Mutating a minibinder against a Sphingomonas lysozyme

The target was a lysozyme from an unclassified Sphingomonas.

Target sequence: MVGILTICDGDTANVKAGQVETRAGCQARLERQILAHAQPVMACIPQLAAPGIDYQRWAAISLAYNVGTSAVCKSSMARHFRAGRWRQGCNAILMWNRAGGRVVRGLTLRRERERAICLRGL

Starting binder sequence: MLTSFRLLLVIYRALERLMREFGLEDDRAPERIRREFRRLVERVARRPGFAMTGAEHAEMESLYDQINDALAANPRRSAAYFRLFDEELAQ

Predicted structure:
């Protein structure tokens, strides 16, 4: 939830040329997209149901929104989360910095932000 | 910007520092993993632009998993590795 609000507050990435989306509309659309990924991620990483790890749960779901649920379920982050190694799983987010076989600067910055959120409360 | 090679160095240097801090030179698994990381770092460092292939990226991810699997039984070492990782990343 926190990261969703940040994206809509300071990011125009979801606004196409000639279109204007309200702040509430942007948040509702992002929330639907994030929630659509929550259930499959929670199924493959049951440890995310534990109390006290809201930021880690959010980071896993947010990554799945970006890279796909199947990729997250097979990832180092998922492996470490299943073992109760939360910090190690958060650090594994940094591995997701490539598209088309190349490092992409925008992905790198996003992964760094997601890692920072993931580490909150730990 | 955090490149794949810089991330590789963060993971590797954190392990080197951990082994020095805890005297792990006689522990076969951490020492084996360090040697494999060193070989990967040297291979990538010789390449123009320090480009990592997809296979090398997967190798880095596997070695990262192996470090944390090897440290899992020792919470003090695991916590120290996380601290050292964070310190290297901040540089």
């Amino acid at each position: 939830m926190v990261g969703i609000l940040t994206i809509c507050d300071g990011d125009t990435a979801n606004v196409k040329a000639g279109q204007v989306e309200t702040r509430a509309g942007c948040q509702a659309r992002l929330e639907r997209q994030i929630l659509a990924h929550a259930q499959p991620v929670m199924a493959c990483i049951p440890q995310l149901a534990a109390p006290g790890i809201d930021y880690q749960r959010w980071a896993a779901i947010s990554l799945a929104y970006n890279v796909g649920t199947s990729a997250v379920c097979k990832s180092s982050m998922a492996r470490h989360f299943r073992a109760g190694r939360w910090r190690q799983g958060c650090n594994a987010i940094l591995m997701w910095n490539r598209a088309g076989g190349r490092v992409v600067r925008g992905l790198t910055l996003r992964r760094e932000r997601e890692r920072a959120i993931c580490l909150r409360g730990l | 910007m955090l490149t794949s090679f810089r991330l590789l160095l963060v993971i590797y240097r954190a392990l080197e520092r951990l082994m020095r801090e805890f005297g792990l030179e006689d522990d076969r698994a951490p020492e084996r993993i360090r040697r494999e990381f060193r070989r990967l770092v040297e291979r990538v460092a010789r390449r123009p632009g320090f480009a990592m292939t997809g296979a090398e990226h997967a190798e880095m991810e596997s070695l990262y998993d192996q470090i944390n699997d090897a440290l899992a039984a020792n919470p003090r070492r695991s916590a120290a590795y996380f601290r050292l990782f964070d310190e290297e990343l901040a540089q």

All structures and outcomes here were predicted by computer rather than measured, and real binding may differ.

Design 1 combined L7->G and E61->R, and it ranked far lower than the starting binder. L7, on the binder's first helix, had rested against target L94 and M95, while E61, on the third, had touched M95 and hydrogen-bonded to the side chain and backbone of target S76. The variant could not be placed reliably on the target. Glycine removed a hydrophobic side chain and arginine reversed a charge, so either mutation could have been responsible.

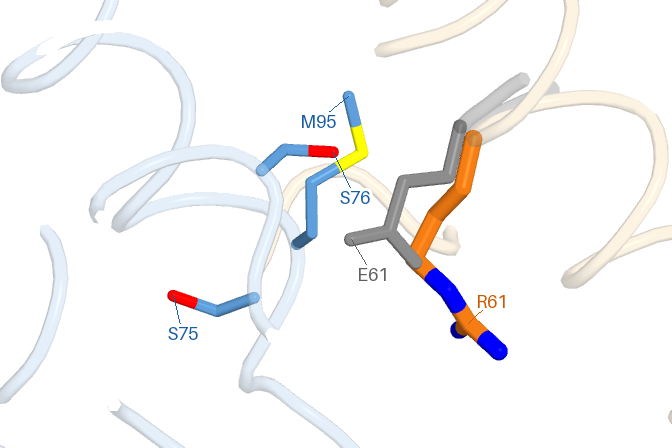
E61->R is overlaid on the earlier design's pose near target S75, S76 and M95, with the old side chain gray, the new one orange and target residues blue. Only one of the repeated predictions is pictured each time, with dashes for its possible hydrogen bonds; some don't hold up in repeat predictions, and the text doesn't count them.

Design 2 carried A45->R and ranked higher than the start, becoming the best design so far. Neither side chain at this position on the binder's second helix made a lasting contact with the target, so the contacts did not explain the gain. R45 was carried forward.

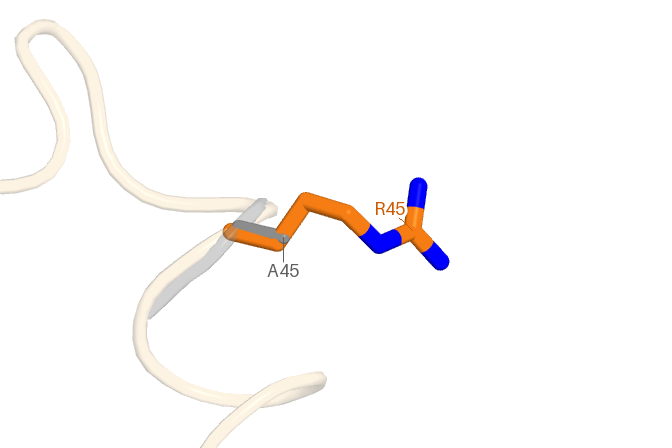
A45->R is shown with no target residue close enough to draw.

Design 3 added L7->E and F82->Y and ranked far below the best design so far. No dependable binding arrangement was predicted. Binder F82, on the fourth helix, had lain against target R87, N91 and L119, and tyrosine added a hydroxyl to its ring. Glutamate put a charge where L7 had met the hydrophobic target residues L94 and M95. Having also been replaced in design 1, L7 was a reasonable suspect, though neither design isolated it.

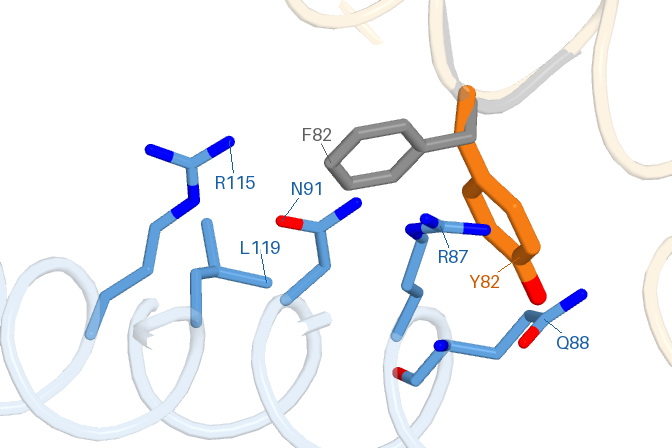
F82->Y is overlaid on the earlier design's pose beside target R87, N91 and L119.

With T3->S, in the binder's opening loop, design 4 ranked lower. Threonine and serine both only grazed target N97, and binder N68 gained a contact with target H80. These contacts gave no clear reason why losing a methyl group should hurt.

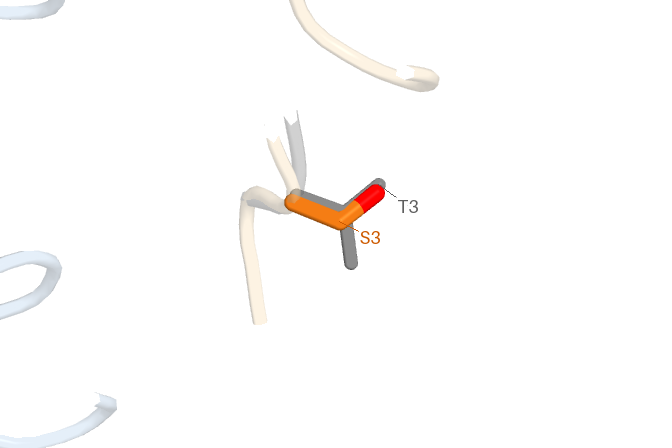
T3->S appears without target residues, as none lay near enough.

Design 5 paired Y64->Q with F85->W and ranked far lower. Y64, on the binder's third helix, had fitted against target Q88, A92 and M95 and hydrogen-bonded to the Q88 backbone. F85, on the fourth, had covered target N91 and L94. The variant had no convincing placement. Losing one aromatic ring or enlarging the other may have spoiled the fit.

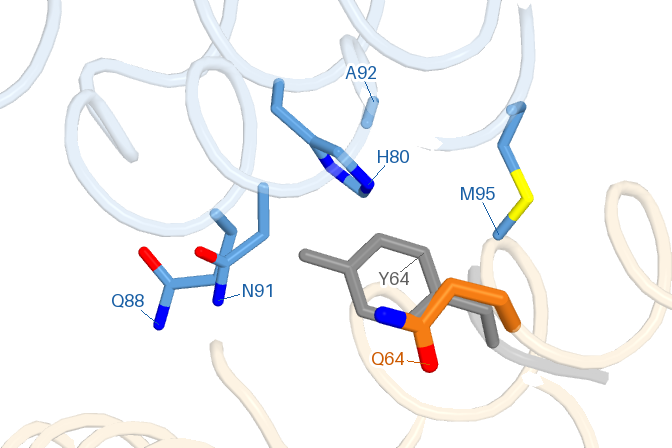
Y64->Q is shown among target H80, Q88, N91, A92 and M95.

E61->D and F85->Y came together in design 6, which also ranked far lower. Its position on the target was uncertain. Aspartate kept the charge of binder E61 but may have been too short to reach target S76, while tyrosine may have brought a poorly accommodated hydroxyl toward target N91 and L94. The two effects could not be separated.

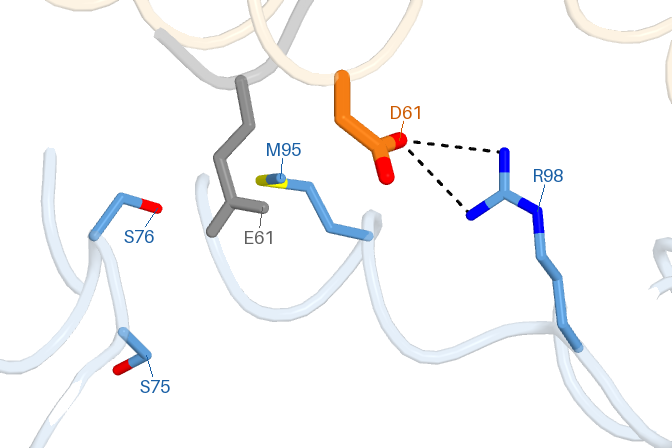
E61->D is shown with target S75, S76, M95 and R98.

Design 7 introduced I11->F on the first helix and ranked about level with the best design so far. Isoleucine had only brushed target M95, whereas phenylalanine settled against it. Binder M60 also reached M95, and binder Y64 and N68 reached target H80, while binder L89 lost target R115. The added contact brought no clear benefit, and the mutation was not kept.

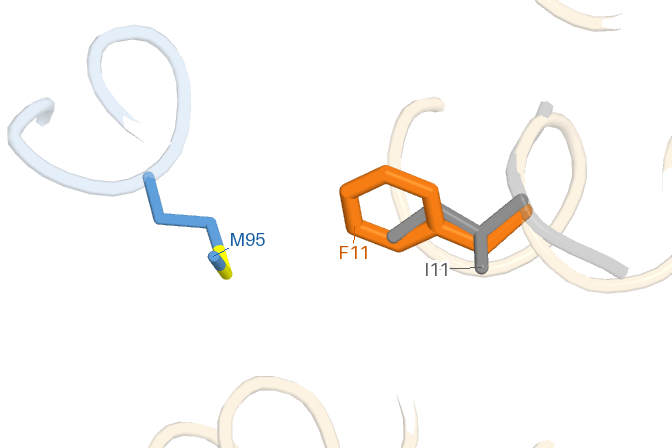
I11->F is shown next to target M95.

Design 8 changed the same position with I11->A and ranked far lower. Alanine had no stable target contact, and binder F85 lost target L94, although binder L2 gained target T108 and E112 and binder S4 hydrogen-bonded to target N97. Together with design 7, this suggested that position 11 needed hydrophobic bulk, perhaps to support the binder's helices more than to touch the target.

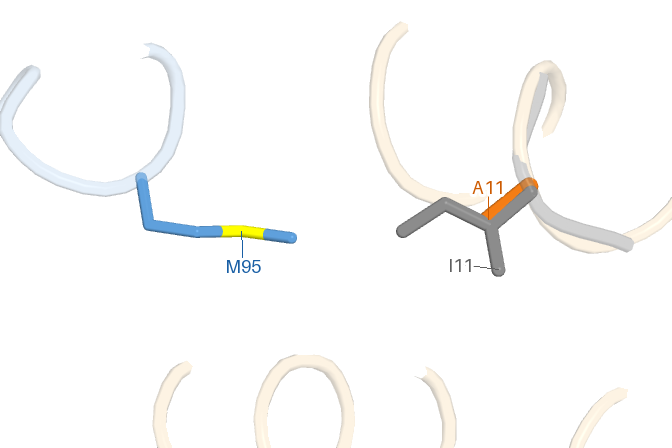
I11->A is shown next to target M95.

In design 9, S4->F and N68->Y sent the ranking far lower. S4, on the binder's first helix, had lightly touched target N97, R98 and V103, whereas phenylalanine pressed against target M95, W96, N97, R105 and G106. On the third helix, Y68 kept the contact with target Q88 and added R85. Other contacts shifted, with binder M1 trading target R105 and T108 for G106, and binder H57 trading target R98 for N97. One or both rings may have pushed the binder out of a better fit.

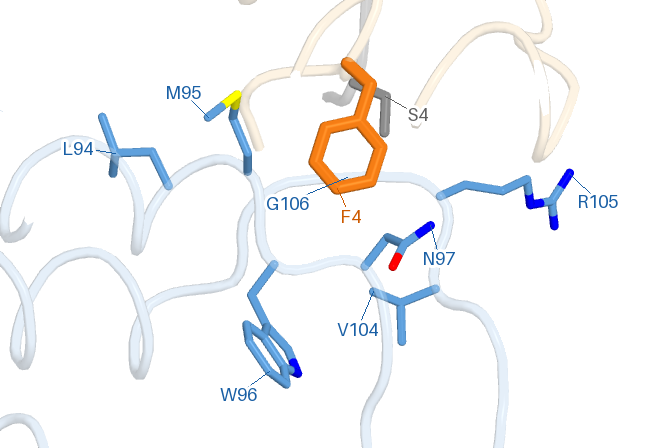
S4->F is shown with target M95, W96, N97, R105 and G106.

Design 10, with Y64->F and D65->E on the third helix, ranked far lower as well. Lacking the hydroxyl, binder F64 lost the hydrogen bond to the target Q88 backbone and lay against target N91 and M95. Binder D65 had hydrogen-bonded to target S76 and H80, and E65 kept only the H80 bond while forming a salt bridge with target R79. Binder E61 also lost its hydrogen bonds to S76. Either conservative mutation could have upset these geometry-sensitive interactions.

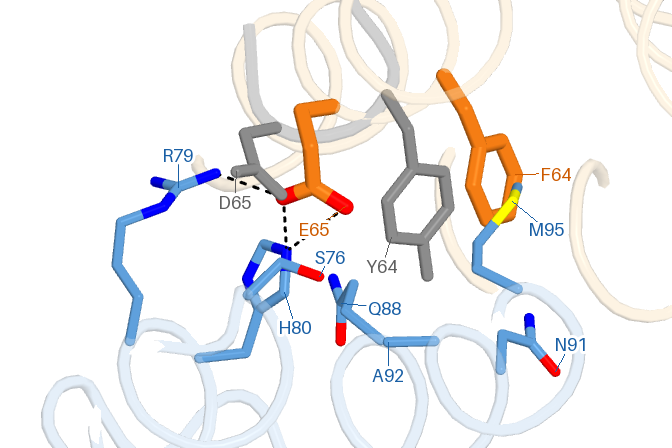
Y64->F and D65->E are shown with target S76, R79, H80, Q88, N91 and M95.

Design 11 made the mutation G54->D and ranked higher. Glycine, early in the binder's third helix, had scarcely reached target R98, but aspartate formed a salt bridge with it. Pairing a carboxylate with this positively charged loop residue, with no contacts lost elsewhere, probably explained the gain. The best design so far now carried R45 and D54.

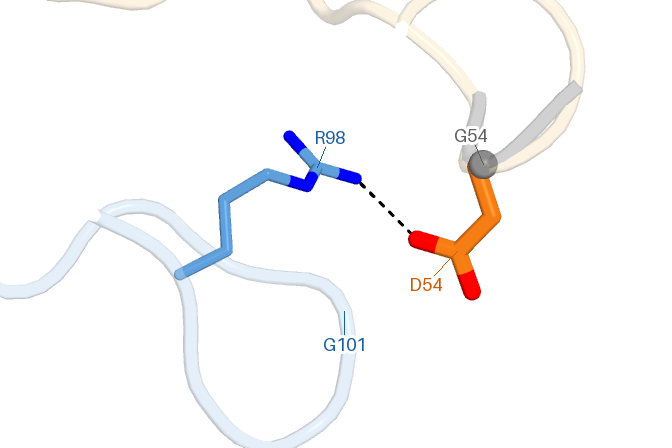
G54->D is shown near target R98 and G101.

N68->M left design 12 ranked lower than this new best. Like asparagine, methionine touched target H80 and Q88, but binder F82 gained Q88 while losing target N91 and L119, and binder D65 lost target R79. The longer, nonpolar side chain found no new partner and may have unsettled nearby contacts.

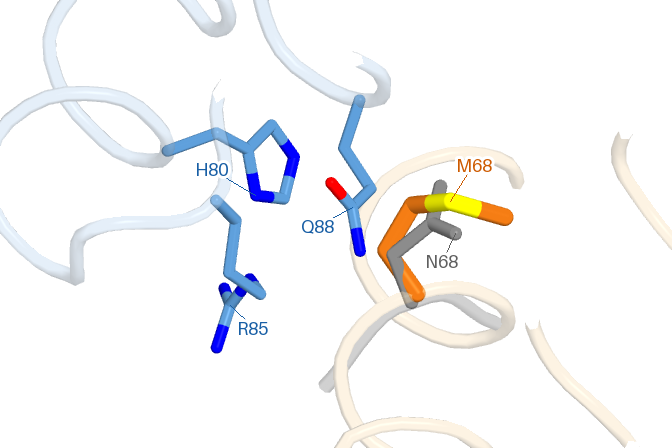
N68->M is shown beside target H80, R85 and Q88.

Design 13 carried L89->E on the fourth helix and ranked far lower. Leucine had leaned on target L94 and R115. Although glutamate might in principle pair with that arginine, no reliable complex emerged. The likely cost was replacing the hydrophobic cover over L94 with a charge that prefers water.

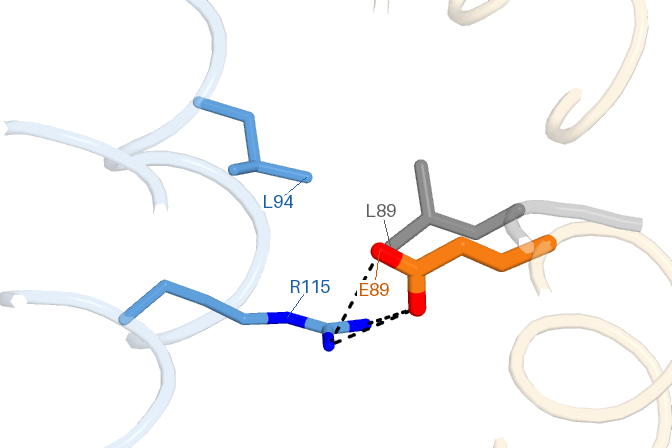
L89->E is shown with target L94 and R115.

For design 14, the mutation was F85->L, and the ranking was again far lower. The binder's ring had spanned target N91 and L94, and with leucine the prediction reached no trustworthy placement. Hydrophobicity alone therefore seemed insufficient. The size and flat shape of phenylalanine probably mattered, a reading consistent with the tryptophan and tyrosine variants, though each of those carried a second mutation.

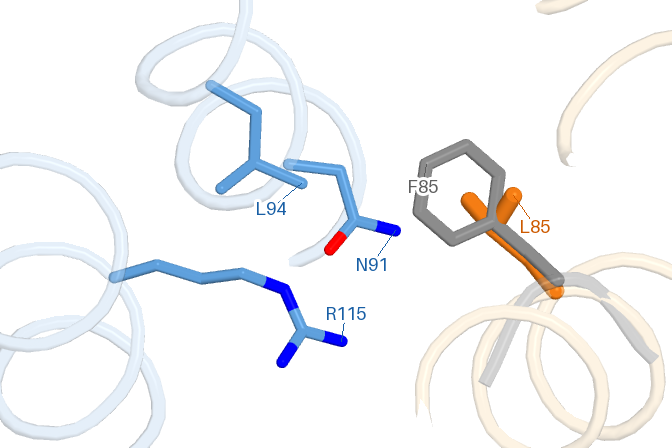
F85->L is overlaid on the earlier design's pose near target N91, L94 and R115.

Design 15 took D65->E alone and ranked far below the best design so far. Binder E65 kept a hydrogen bond to target S76 and gained a salt bridge with target R79, but lost its hydrogen bond to target H80, which now bonded to binder N68 and touched binder Y64. Binder E61 came away from S76 altogether, echoing its lost bonds in design 10. The extra methylene apparently disturbed a polar network worth more than the new salt bridge.

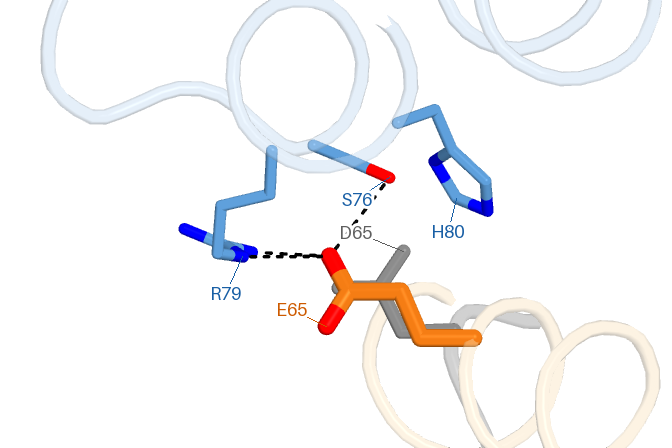
D65->E is shown with target S76, R79 and H80.

Design 16 combined H57->Q and F82->N and ranked higher, so both were kept. On the binder's third helix, Q57 preserved histidine's hydrogen bond to the target M95 backbone and its contact with target R98, and added a hydrogen bond to target N97. On the fourth, N82 stayed against target R87 and exchanged N91 and L119 for Q88. Binder S4 also bonded to N97, while binder Y64 lost target A92 and binder L89 lost target R115. Better hydrogen bonding at the target loop or a more polar partner for R87 and Q88 could have helped, but neither mutation was tested alone.

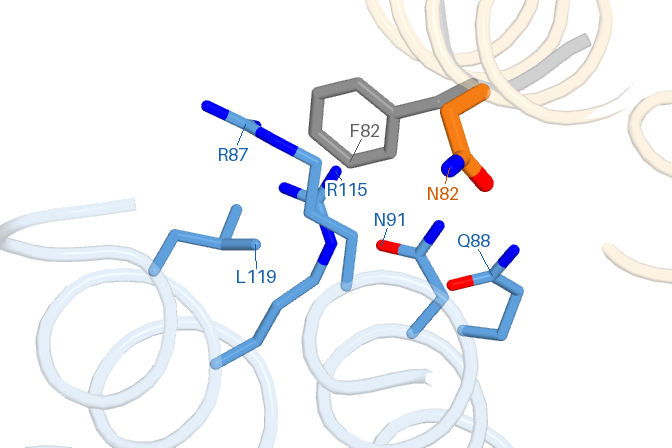
F82->N is shown with target R87, Q88, N91, R115 and L119.

Design 16 was the best overall. It carried A45->R, G54->D, H57->Q and F82->N, ranked far higher than the start, and had a confidently predicted interface.

Final binder sequence: MLTSFRLLLVIYRALERLMREFGLEDDRAPERIRREFRRLVERVRRRPGFAMTDAEQAEMESLYDQINDALAANPRRSAAYNRLFDEELAQ

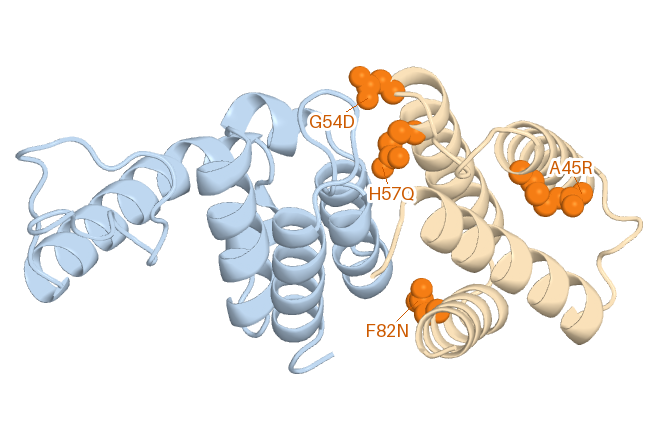
The whole final complex is shown with the target pale blue, the binder pale orange and the side chains that differ from the start as orange spheres.

Overall, the predictions favored a binder that covered target L94 and M95 with hydrophobic side chains. Single mutations supported phenylalanine at binder position 85, leucine at 89 and a bulky nonpolar residue at 11. Binder L7 and Y64 lay on the same patch and probably mattered too, although they were only changed alongside other residues.

Around that patch, the predictions favored polar side chains of suitable length. Binder E61 and the shorter D65 held the network around target S76 and H80, and an aspartate at 54 paired with target R98. Binder D69 and D86, never varied, formed salt bridges with other target arginines. Binder Q57 and N82 were favored as a pair, and R45 and T3 were preferred for reasons the contacts did not reveal. The changes to avoid were charges or smaller side chains on the hydrophobic patch, glutamate at 65, methionine at 68, and aromatic rings at 4 and 68 together, even where such changes created new contacts.